Mutating a minibinder against a Pristionchus glutathione transferase

The starting design was a helical minibinder of 74 residues, modelled against a patch of helices and loops on a glutathione transferase from Pristionchus. All structures and binding effects described here were computed, and none was measured.

Target sequence: MSLYKLTYFDMRGRAEVARQILHLAGVPFEDVRLSEEKWAGLKNKTPYGQLPILEFRGKVLAQSNAINRYLANEFGFVGKSAFDKAYIDSLADQFKDYLNKVEPALWVLLEYEKGDSAKVVKEIAIPERDKLFPILEKIAKAKSKNGGYFVGDSLTWVDLLIADTLTTLLGCMPGHLDGFPTVLNTVNNINAIPELKKWIKKRADSTY

Starting binder: GTRHPGETDEELHERLARYLRDAVRRWRNGGARGQRAAKRQLEILQVHYSPEDFAAVFAKDPDLRRRFLAILAA

Computed backbone of the complex, before any changes:
Amino acid sequence: MSLYKLTYFDMRGRAEVARQILHLAGVPFEDVRLSEEKWAGLKNKTPYGQLPILEFRGKVLAQSNAINRYLANEFGFVGKSAFDKAYIDSLADQFKDYLNKVEPALWVLLEYEKGDSAKVVKEIAIPERDKLFPILEKIAKAKSKNGGYFVGDSLTWVDLLIADTLTTLLGCMPGHLDGFPTVLNTVNNINAIPELKKWIKKRADSTY
Amino acid sequence: GTRHPGETDEELHERLARYLRDAVRRWRNGGARGQRAAKRQLEILQVHYSPEDFAAVFAKDPDLRRRFLAILAA
Repeated sequence: MSLYKLTYFDMRGRAEVARQILHLAGVPFEDVRLSEEKWAGLKNKTPYGQLPILEFRGKVLAQSNAINRYLANEFGFVGKSAFDKAYIDSLADQFKDYLNKVEPALWVLLEYEKGDSAKVVKEIAIPERDKLFPILEKIAKAKSKNGGYFVGDSLTWVDLLIADTLTTLLGCMPGHLDGFPTVLNTVNNINAIPELKKWIKKRADSTY
Repeated sequence: GTRHPGETDEELHERLARYLRDAVRRWRNGGARGQRAAKRQLEILQVHYSPEDFAAVFAKDPDLRRRFLAILAA
């Protein structure tokens, strides 16, 4: 009877990892997808004027990575040790910093904003990739022998975050990640997990 | 784009050719938004791969070159 209710826009965006966690856990949930018009009427009633929000048993949680961490703790996607839990947070924070810097380029490439696609790739996407992805490649190489996850030896929510982000990057920037083959292979293996593959096949198409 | 460790020129050029064929397919099968995306993807490939890489691919597949140029001109 108590049902998780996840509210976001009609896209993967910042809600997708939470959806994947709930699906992988076998937990039914209400997947609410708002138009911009309906969001305008709801915005002032949310904790921070932002989506996504998660509702459960009369409580409301905002901020996408807080939602992801909360659900991952509930359903066992946080690794095994306290240090692994902290390392997941560290990597997720670094990845969020990267995404915040790259988002202006993604807005142009996905036609949310006008701009010069080649320019934003050259001046934003490539330099920001080169700051983070050599580090991710080293991590992926070190972990390839131990199950092939970014943290520990089992799937965690930061694996889902990285894998979903790469879906967007690969979709809009062919060739962009070719220099990082171990990261690419790790993400392909994550997305090939049977229950996740099932979700990816049935979900609505989304560029972001 | 960046070469994989140990990758031969032929392997790199085959990868570029796959990206180009994917964009041509997207152009052919897409509506207006899909066609804009295909054109943009060809432009982005020009940022990541050298003119020499394109020349090598097109020497082996002149039809792909013709389709590439037609899409960019559209």

The binder's second helix supplied much of the interface. Its arginines paired with the target's Glu111, while its later turns lay against nonpolar target residues, including Ala118, Val121, Met173 and Pro174. The binder's opening loop, first helix and Tyr49 converged on the target's Asp178. Every mutation below was made in the binder.

The first variant carried I44M, changing an isoleucine in the second helix that rested against the target's Val121 and Met173. It was predicted to impair binding severely, and the starting design remained the running best. No reliable bound arrangement emerged. Methionine is also hydrophobic, but it is longer and more flexible, and it may have fitted this space poorly.

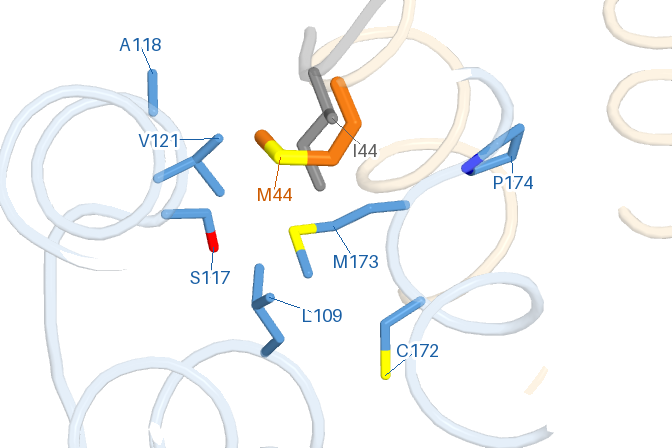
I44M near target Val121, Met173 and Pro174, with the old side chain in gray, the new one in orange and target residues in blue. Each close-up shows one of several predicted models, with close polar atoms joined by dashes; the text counts only contacts that most of the models share.

V47L and H48Q came together, farther along that helix. Val47 had touched the target's Ala118, while His48 lay against target Ile126, Gly175 and His176 and hydrogen-bonded to the last. The pair was predicted to be tolerated, without benefit, and was not kept. Leu47 added target Val121, Gln48 traded the histidine's contacts for a hydrogen bond to target Arg129, and binder Leu45 left target Pro174. Gains and losses plausibly cancelled.

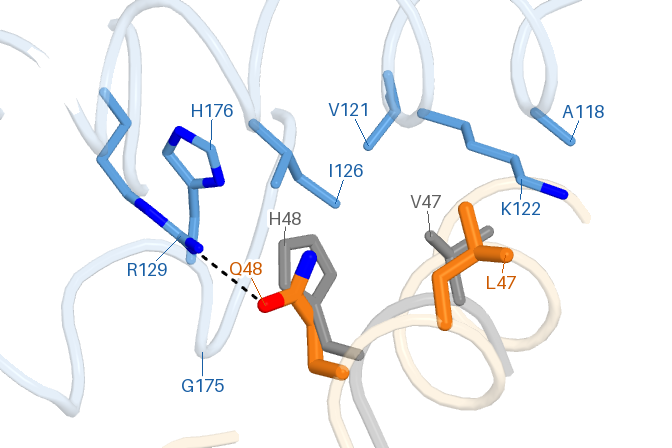
H48Q and V47L with target Ala118, Val121, Ile126, Arg129 and His176.

Next, G1R changed the binder's first residue, which had no lasting target contact, and L45F changed a second-helix leucine resting on target Pro174. This variant was predicted to be highly damaging and was dropped. It could not be placed on the target with confidence. A bulky ring might have crowded the proline, but the two mutations' effects could not be separated.

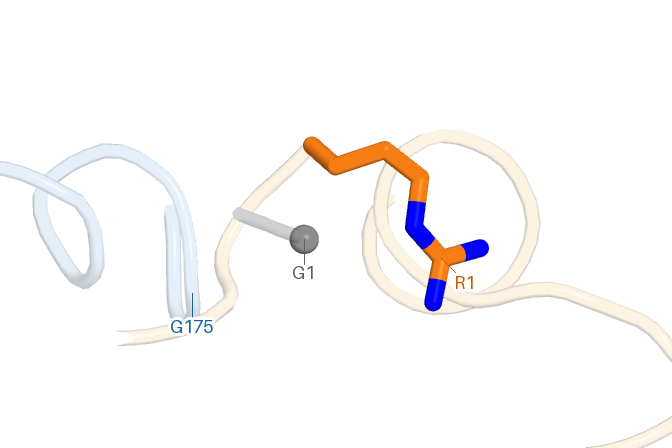
G1R near target Gly175, with the variant laid onto the earlier design's pose.

In the first helix, R15K and Y19F altered two partners of the target's Asp178. Arg15 had formed a salt bridge to it, and Tyr19 had hydrogen-bonded to it while lying against target Pro174 and Gly175. Binding was predicted to be greatly impaired, so neither was retained. No dependable complex was obtained. Phenylalanine lacks the hydroxyl and lysine offers fewer hydrogen-bond donors than arginine, so either could have loosened the hold on the aspartate.

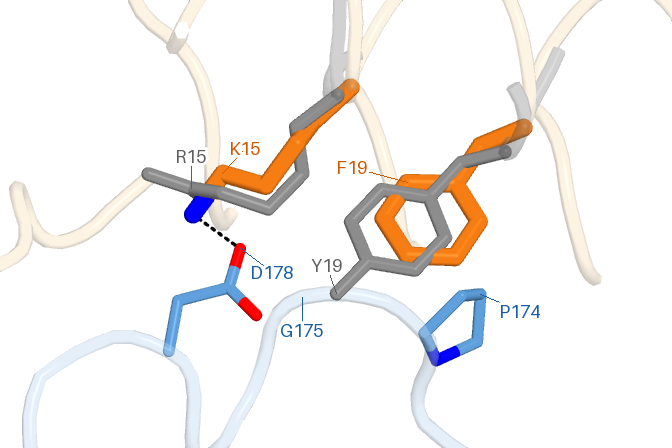
Y19F and R15K beside target Pro174, Gly175 and Asp178.

H48Y replaced the histidine that met target Ile126, Gly175 and His176. It was predicted to improve binding, and this variant became the running best. Tyr48 preserved those contacts, including the hydrogen bond to His176, and also reached target Val121. The larger ring probably covered more of the nonpolar surface while still offering a polar group.

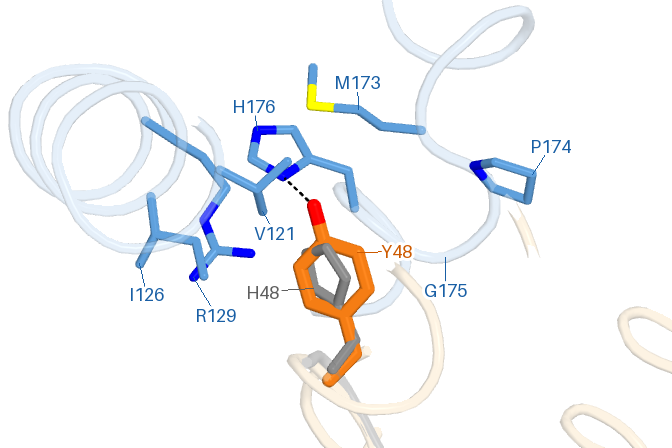
H48Y among target Val121, Ile126, Gly175 and His176.

On that background, R33E reversed a charge early in the second helix, where Arg33 now only grazed target Leu110 and Glu111. The reversal was predicted to be neutral and was not carried forward. Glu33 made no persistent contact, which suggested that this position lay too far toward the edge for its charge to matter much.

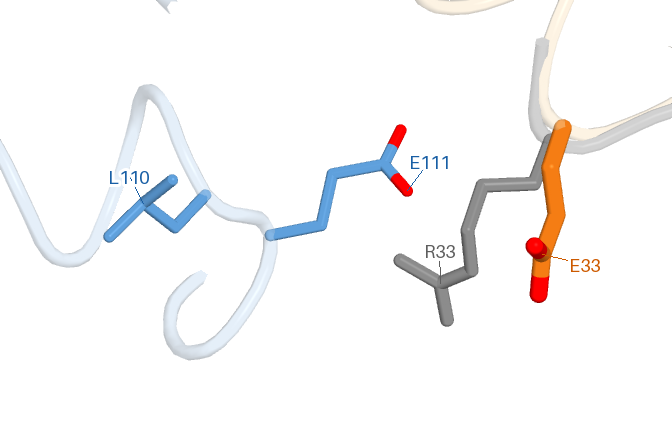
R33E near target Leu110 and Glu111.

Another variant combined R15E, Y19G, R33K and R36E. Arg15 and Tyr19 had held target Asp178, Arg33 was peripheral, and Arg36 in the second helix had formed a salt bridge with target Glu111. The combination was predicted to be very damaging and was discarded. It gave no convincing pose. Likely causes included placing glutamates opposite acidic target residues and removing the tyrosine ring, though no single mutation could be blamed.

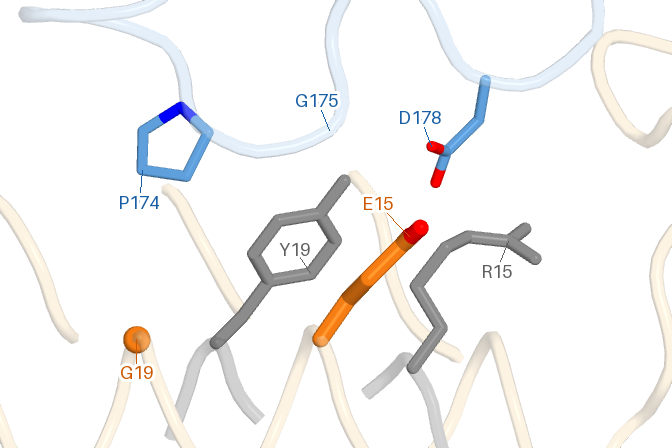
Y19G and R15E with target Pro174, Gly175 and Asp178.

H4N, R33K, I44V and A59R were then made together. His4, in the opening loop, had lain against target Asp178 and hydrogen-bonded to its backbone, and Ile44 at this stage touched target Val121. Arg33 hardly reached the target, and Ala59 in the third helix had no regular partner there. The set was predicted to be advantageous, and all four joined Tyr48 in the running best. Asn4 bonded to the backbone of target Gly179 and rested on Pro181. Val44 met target Val121 and Met173, and binder Val47 also gained Val121. Lys33 and Arg59 made no lasting contacts, so positions 4 and 44 seemed the likelier contributors, although neither was isolated.

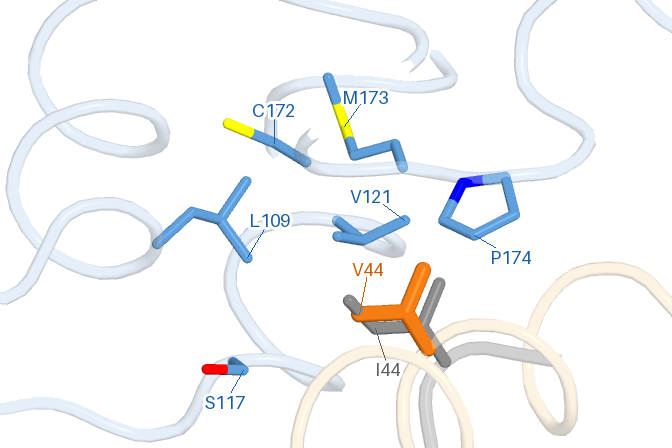
I44V among target Leu109, Val121, Met173 and Pro174.

G30A added a methyl group to a binder loop glycine that had no stable contact with the target. Predicted binding was essentially unchanged, and glycine stayed. Ala30 did not engage the target either, and the loop apparently had room for it.

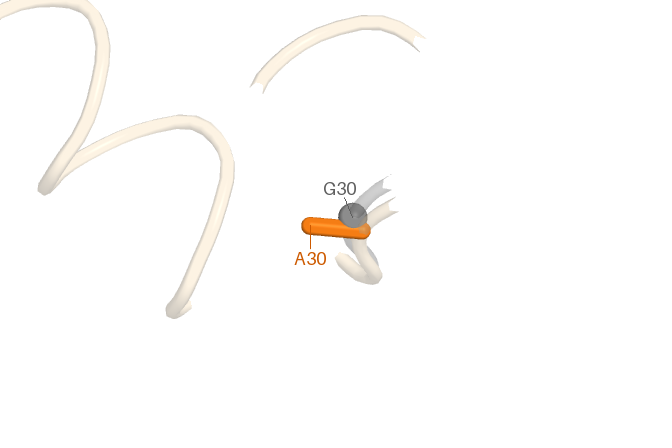
G30A, with no target residue close enough to be drawn.

The next variant held N4T, R40F, V44I and Y48T. Asn4 had engaged target Gly179 and Pro181, Val44 had met target Val121 and Met173, and Tyr48 had spanned target Val121, Ile126 and Pro174 through His176. Arg40, in the second helix, had bonded to the backbone of target Leu109, paired with Glu111 and touched Ser117. Together the mutations were predicted to impair binding sharply, and none was kept. No trustworthy pose remained. Isoleucine had served at position 44 before, so losing the arginine's polar bonds or the tyrosine's broad surface seemed a likelier cause, with Thr4 also a possibility.

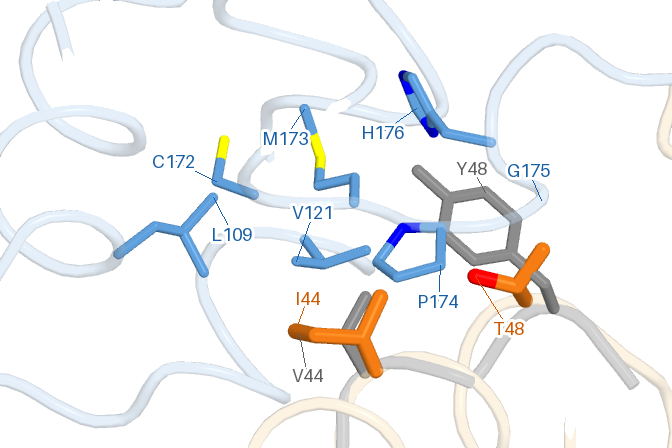
Y48T and V44I with target Val121, Met173, Gly175 and His176.

R3H and E43I changed two residues on the fringe: Arg3 in the opening loop had brushed target Gly179, and Glu43 in the second helix had only just reached target Ala118. This pair was predicted to improve binding, and both entered the running best. His3 remained marginal, whereas Ile43 settled against Ala118. Binder Tyr19 stopped packing against target Asp178 but kept its hydrogen bond. A nonpolar side chain probably suited the alanine's methyl group better than a carboxylate did, though His3 may have contributed.

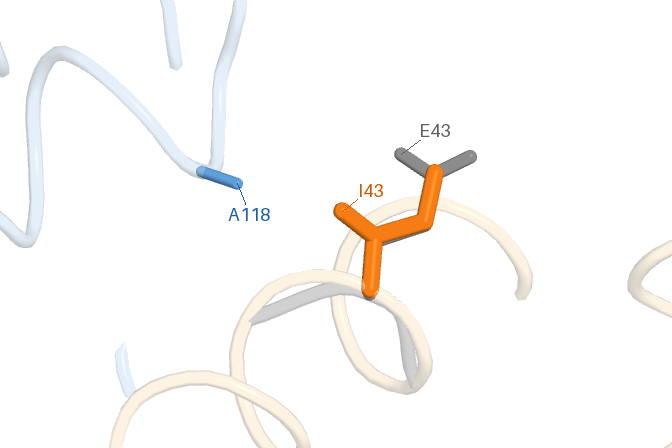
E43I beside target Ala118.

N4I, I43V, L45F and Y48R followed. Asn4 had contacted target Gly179 and Pro181, Ile43 target Ala118, and Leu45 target Pro174, while Tyr48 covered target Val121, Ile126, Met173, Gly175 and His176. The variant was predicted to be severely damaging and was set aside. Of the tyrosine's partners, Arg48 kept only Gly175, bonding to its backbone, and it brought a positive charge close to target Arg129. Ile4 lay against target Asp178 without a hydrogen bond. Val43 and Phe45 kept their predecessors' partners, but binder Tyr19 lost target Pro174 and binder Val44 lost target Met173. Repulsion, poorer packing and the missing loop bond could all have mattered.

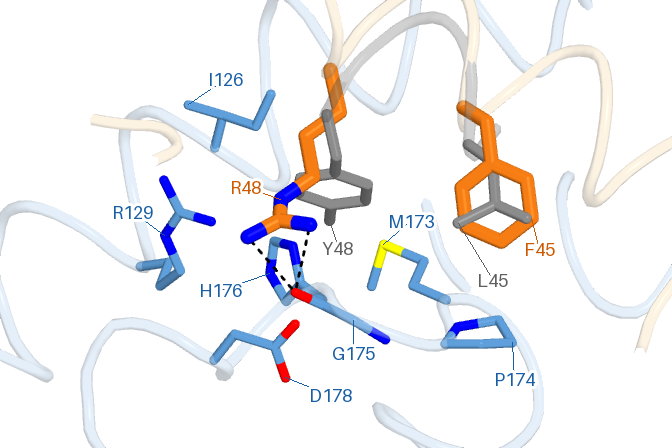
Y48R and L45F near target Ile126, Arg129, Pro174 and Gly175.

Q41T shortened a second-helix glutamine that had hydrogen-bonded to the backbone of target Gly171 and leaned on Pro174. It was predicted to be tolerated but offered no gain, so glutamine stayed. Thr41 retained only the proline contact, implying that this hydrogen bond added little, perhaps because water could replace it.

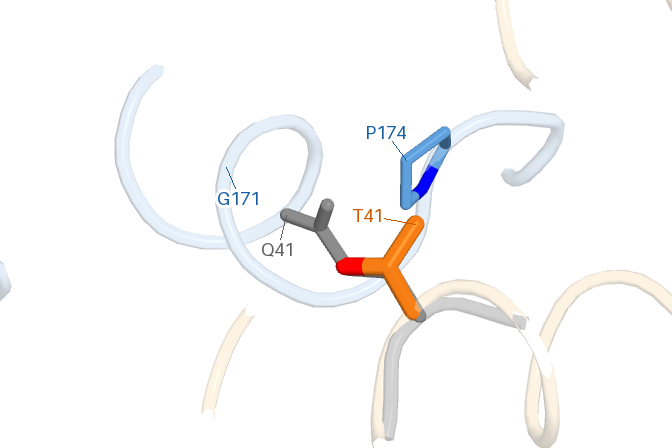
Q41T with target Gly171 and Pro174.

With R15Y, an aromatic ring replaced the arginine paired with target Asp178. This mutation alone was predicted to impair binding greatly, and it was rejected. Tyr15 scarcely reached the aspartate. In the binder's opening loop, Thr2 lost target Asp178, and Asn4 and Pro5 lost target Pro181. New packing by Asn4 against target Gly179 and by binder Tyr19 against Asp178 evidently did not compensate. The salt bridge may therefore have helped position the loop as well.

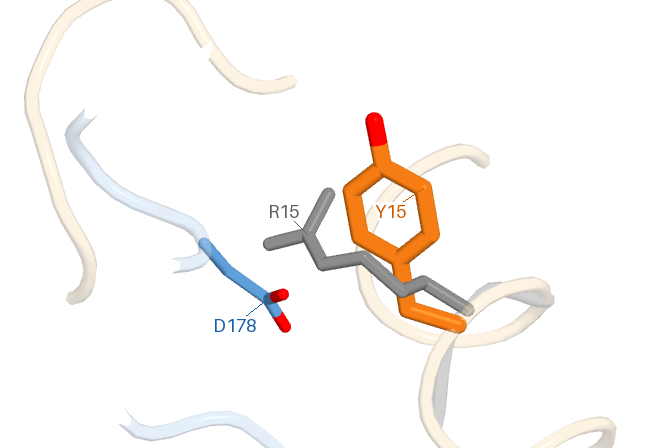
R15Y beside target Asp178.

N4M exchanged the loop asparagine that bonded to the backbone of target Gly179 and rested on Pro181. The change was predicted to be highly damaging, and asparagine was retained. Met4 touched target Asp178 and Pro181 but made no hydrogen bond, while binder Thr2 lost Asp178 and binder Tyr48 lost target Met173. Nonpolar contact apparently could not replace a short polar link to the backbone.

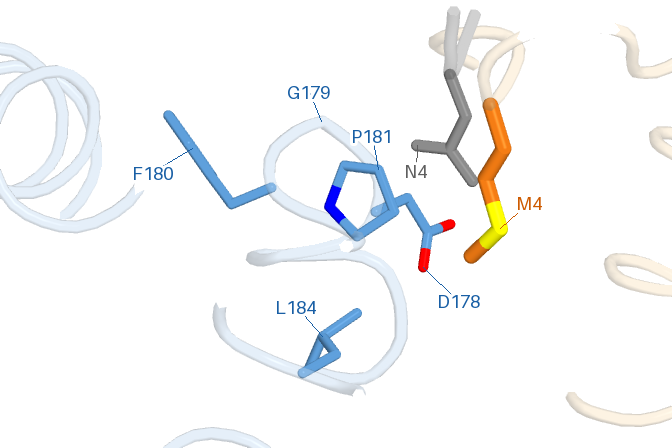
N4M near target Asp178, Gly179 and Pro181.

One residue earlier, H3Y replaced a histidine that only skimmed target Gly179. It was predicted to leave binding about the same and was not adopted. Tyr3 was just as marginal, consistent with a side chain that contributed little to the interface.

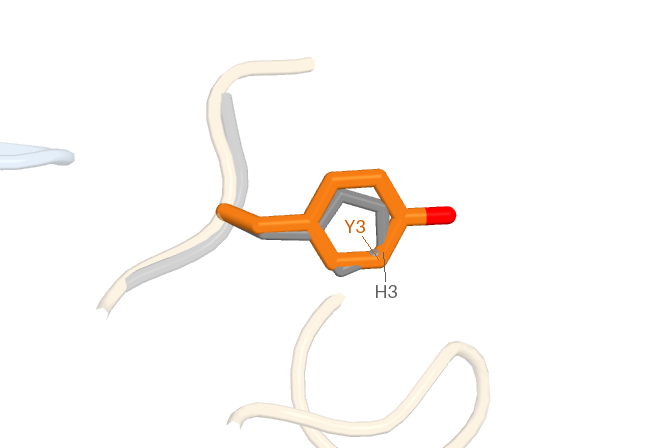
H3Y, with no target residue near enough to appear.

V44A trimmed the valine lying against target Val121 and Met173. It was predicted to impair binding, and the running best kept valine. Ala44 reached only Met173, and packing was also lost between binder Arg36 and target Glu111 and between binder Arg40 and target Ser117. Taken with the methionine result, this suggested a space suited to a compact, branched side chain, which alanine underfilled.

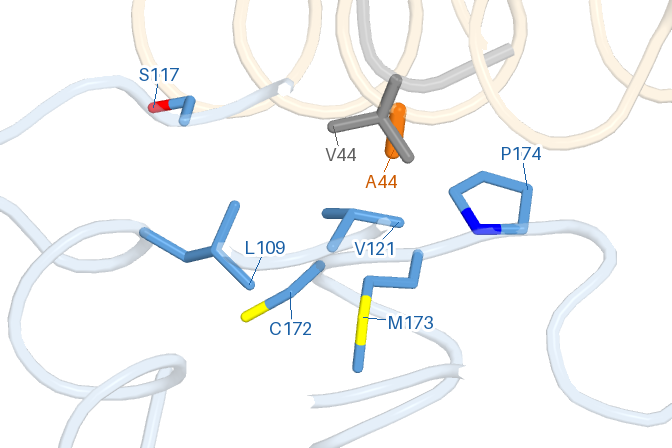
V44A among target Ser117, Val121 and Met173.

N4R put a long, positive side chain in place of the asparagine that engaged target Gly179 and Pro181. It was predicted to be strongly damaging and was not kept. Arg4 formed a salt bridge and a backbone hydrogen bond with target Asp178 and still touched Pro181. However, the Gly179 bond disappeared, and binder Thr2, Ile43 and Tyr48 lost target Asp178, Ala118 and Met173, respectively. Accommodating the arginine probably shifted the binder enough to outweigh an attractive new charge pair.

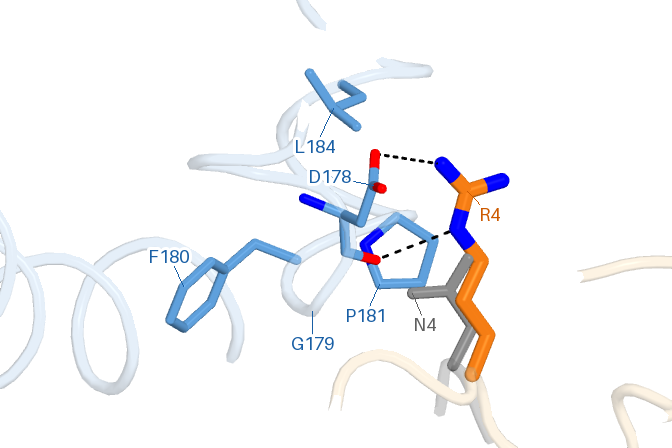
N4R with target Asp178, Gly179 and Pro181.

The best design overall carried R3H, H4N, R33K, E43I, I44V, H48Y and A59R. It was predicted to bind far better than the starting design, and its interface was modelled with confidence.

Final binder: GTHNPGETDEELHERLARYLRDAVRRWRNGGAKGQRAAKRQLIVLQVYYSPEDFAAVFRKDPDLRRRFLAILAA

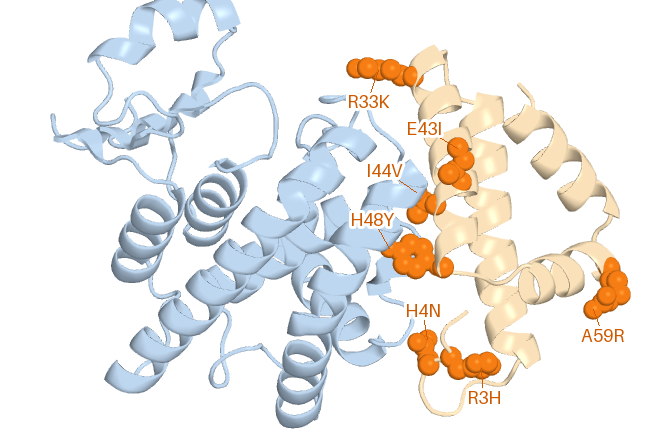
The whole final complex, with the target in pale blue, the binder in pale orange and side chains that differ from the start as orange spheres.

Overall, the predictions favored a closely fitted nonpolar center flanked by polar anchors. On the binder's second helix, that meant valine or isoleucine at position 44 against target Val121 and Met173, and tyrosine at 48 to cover the neighboring surface and bond to target His176. Binder Ile43, Leu45 and Val47 completed the packing around target Ala118 and Pro174, though none was tested alone.

At target Asp178, the favored arrangement was a salt bridge from binder Arg15, accompanied by hydrogen bonds from Tyr19 and Tyr49, with Asn4 bonding to the backbone of target Gly179 nearby. Binder Arg36 and Arg40 complemented target Glu111, although they were changed only in combinations. Binder positions 3, 30, 33 and 41 accepted the single substitutions tried. The predictions argued against long side chains at position 4, methionine or alanine at 44, and loss of Arg15. Less directly, they also disfavored acidic residues at 15 and 36 and a positive charge at 48, beside the target's Arg129.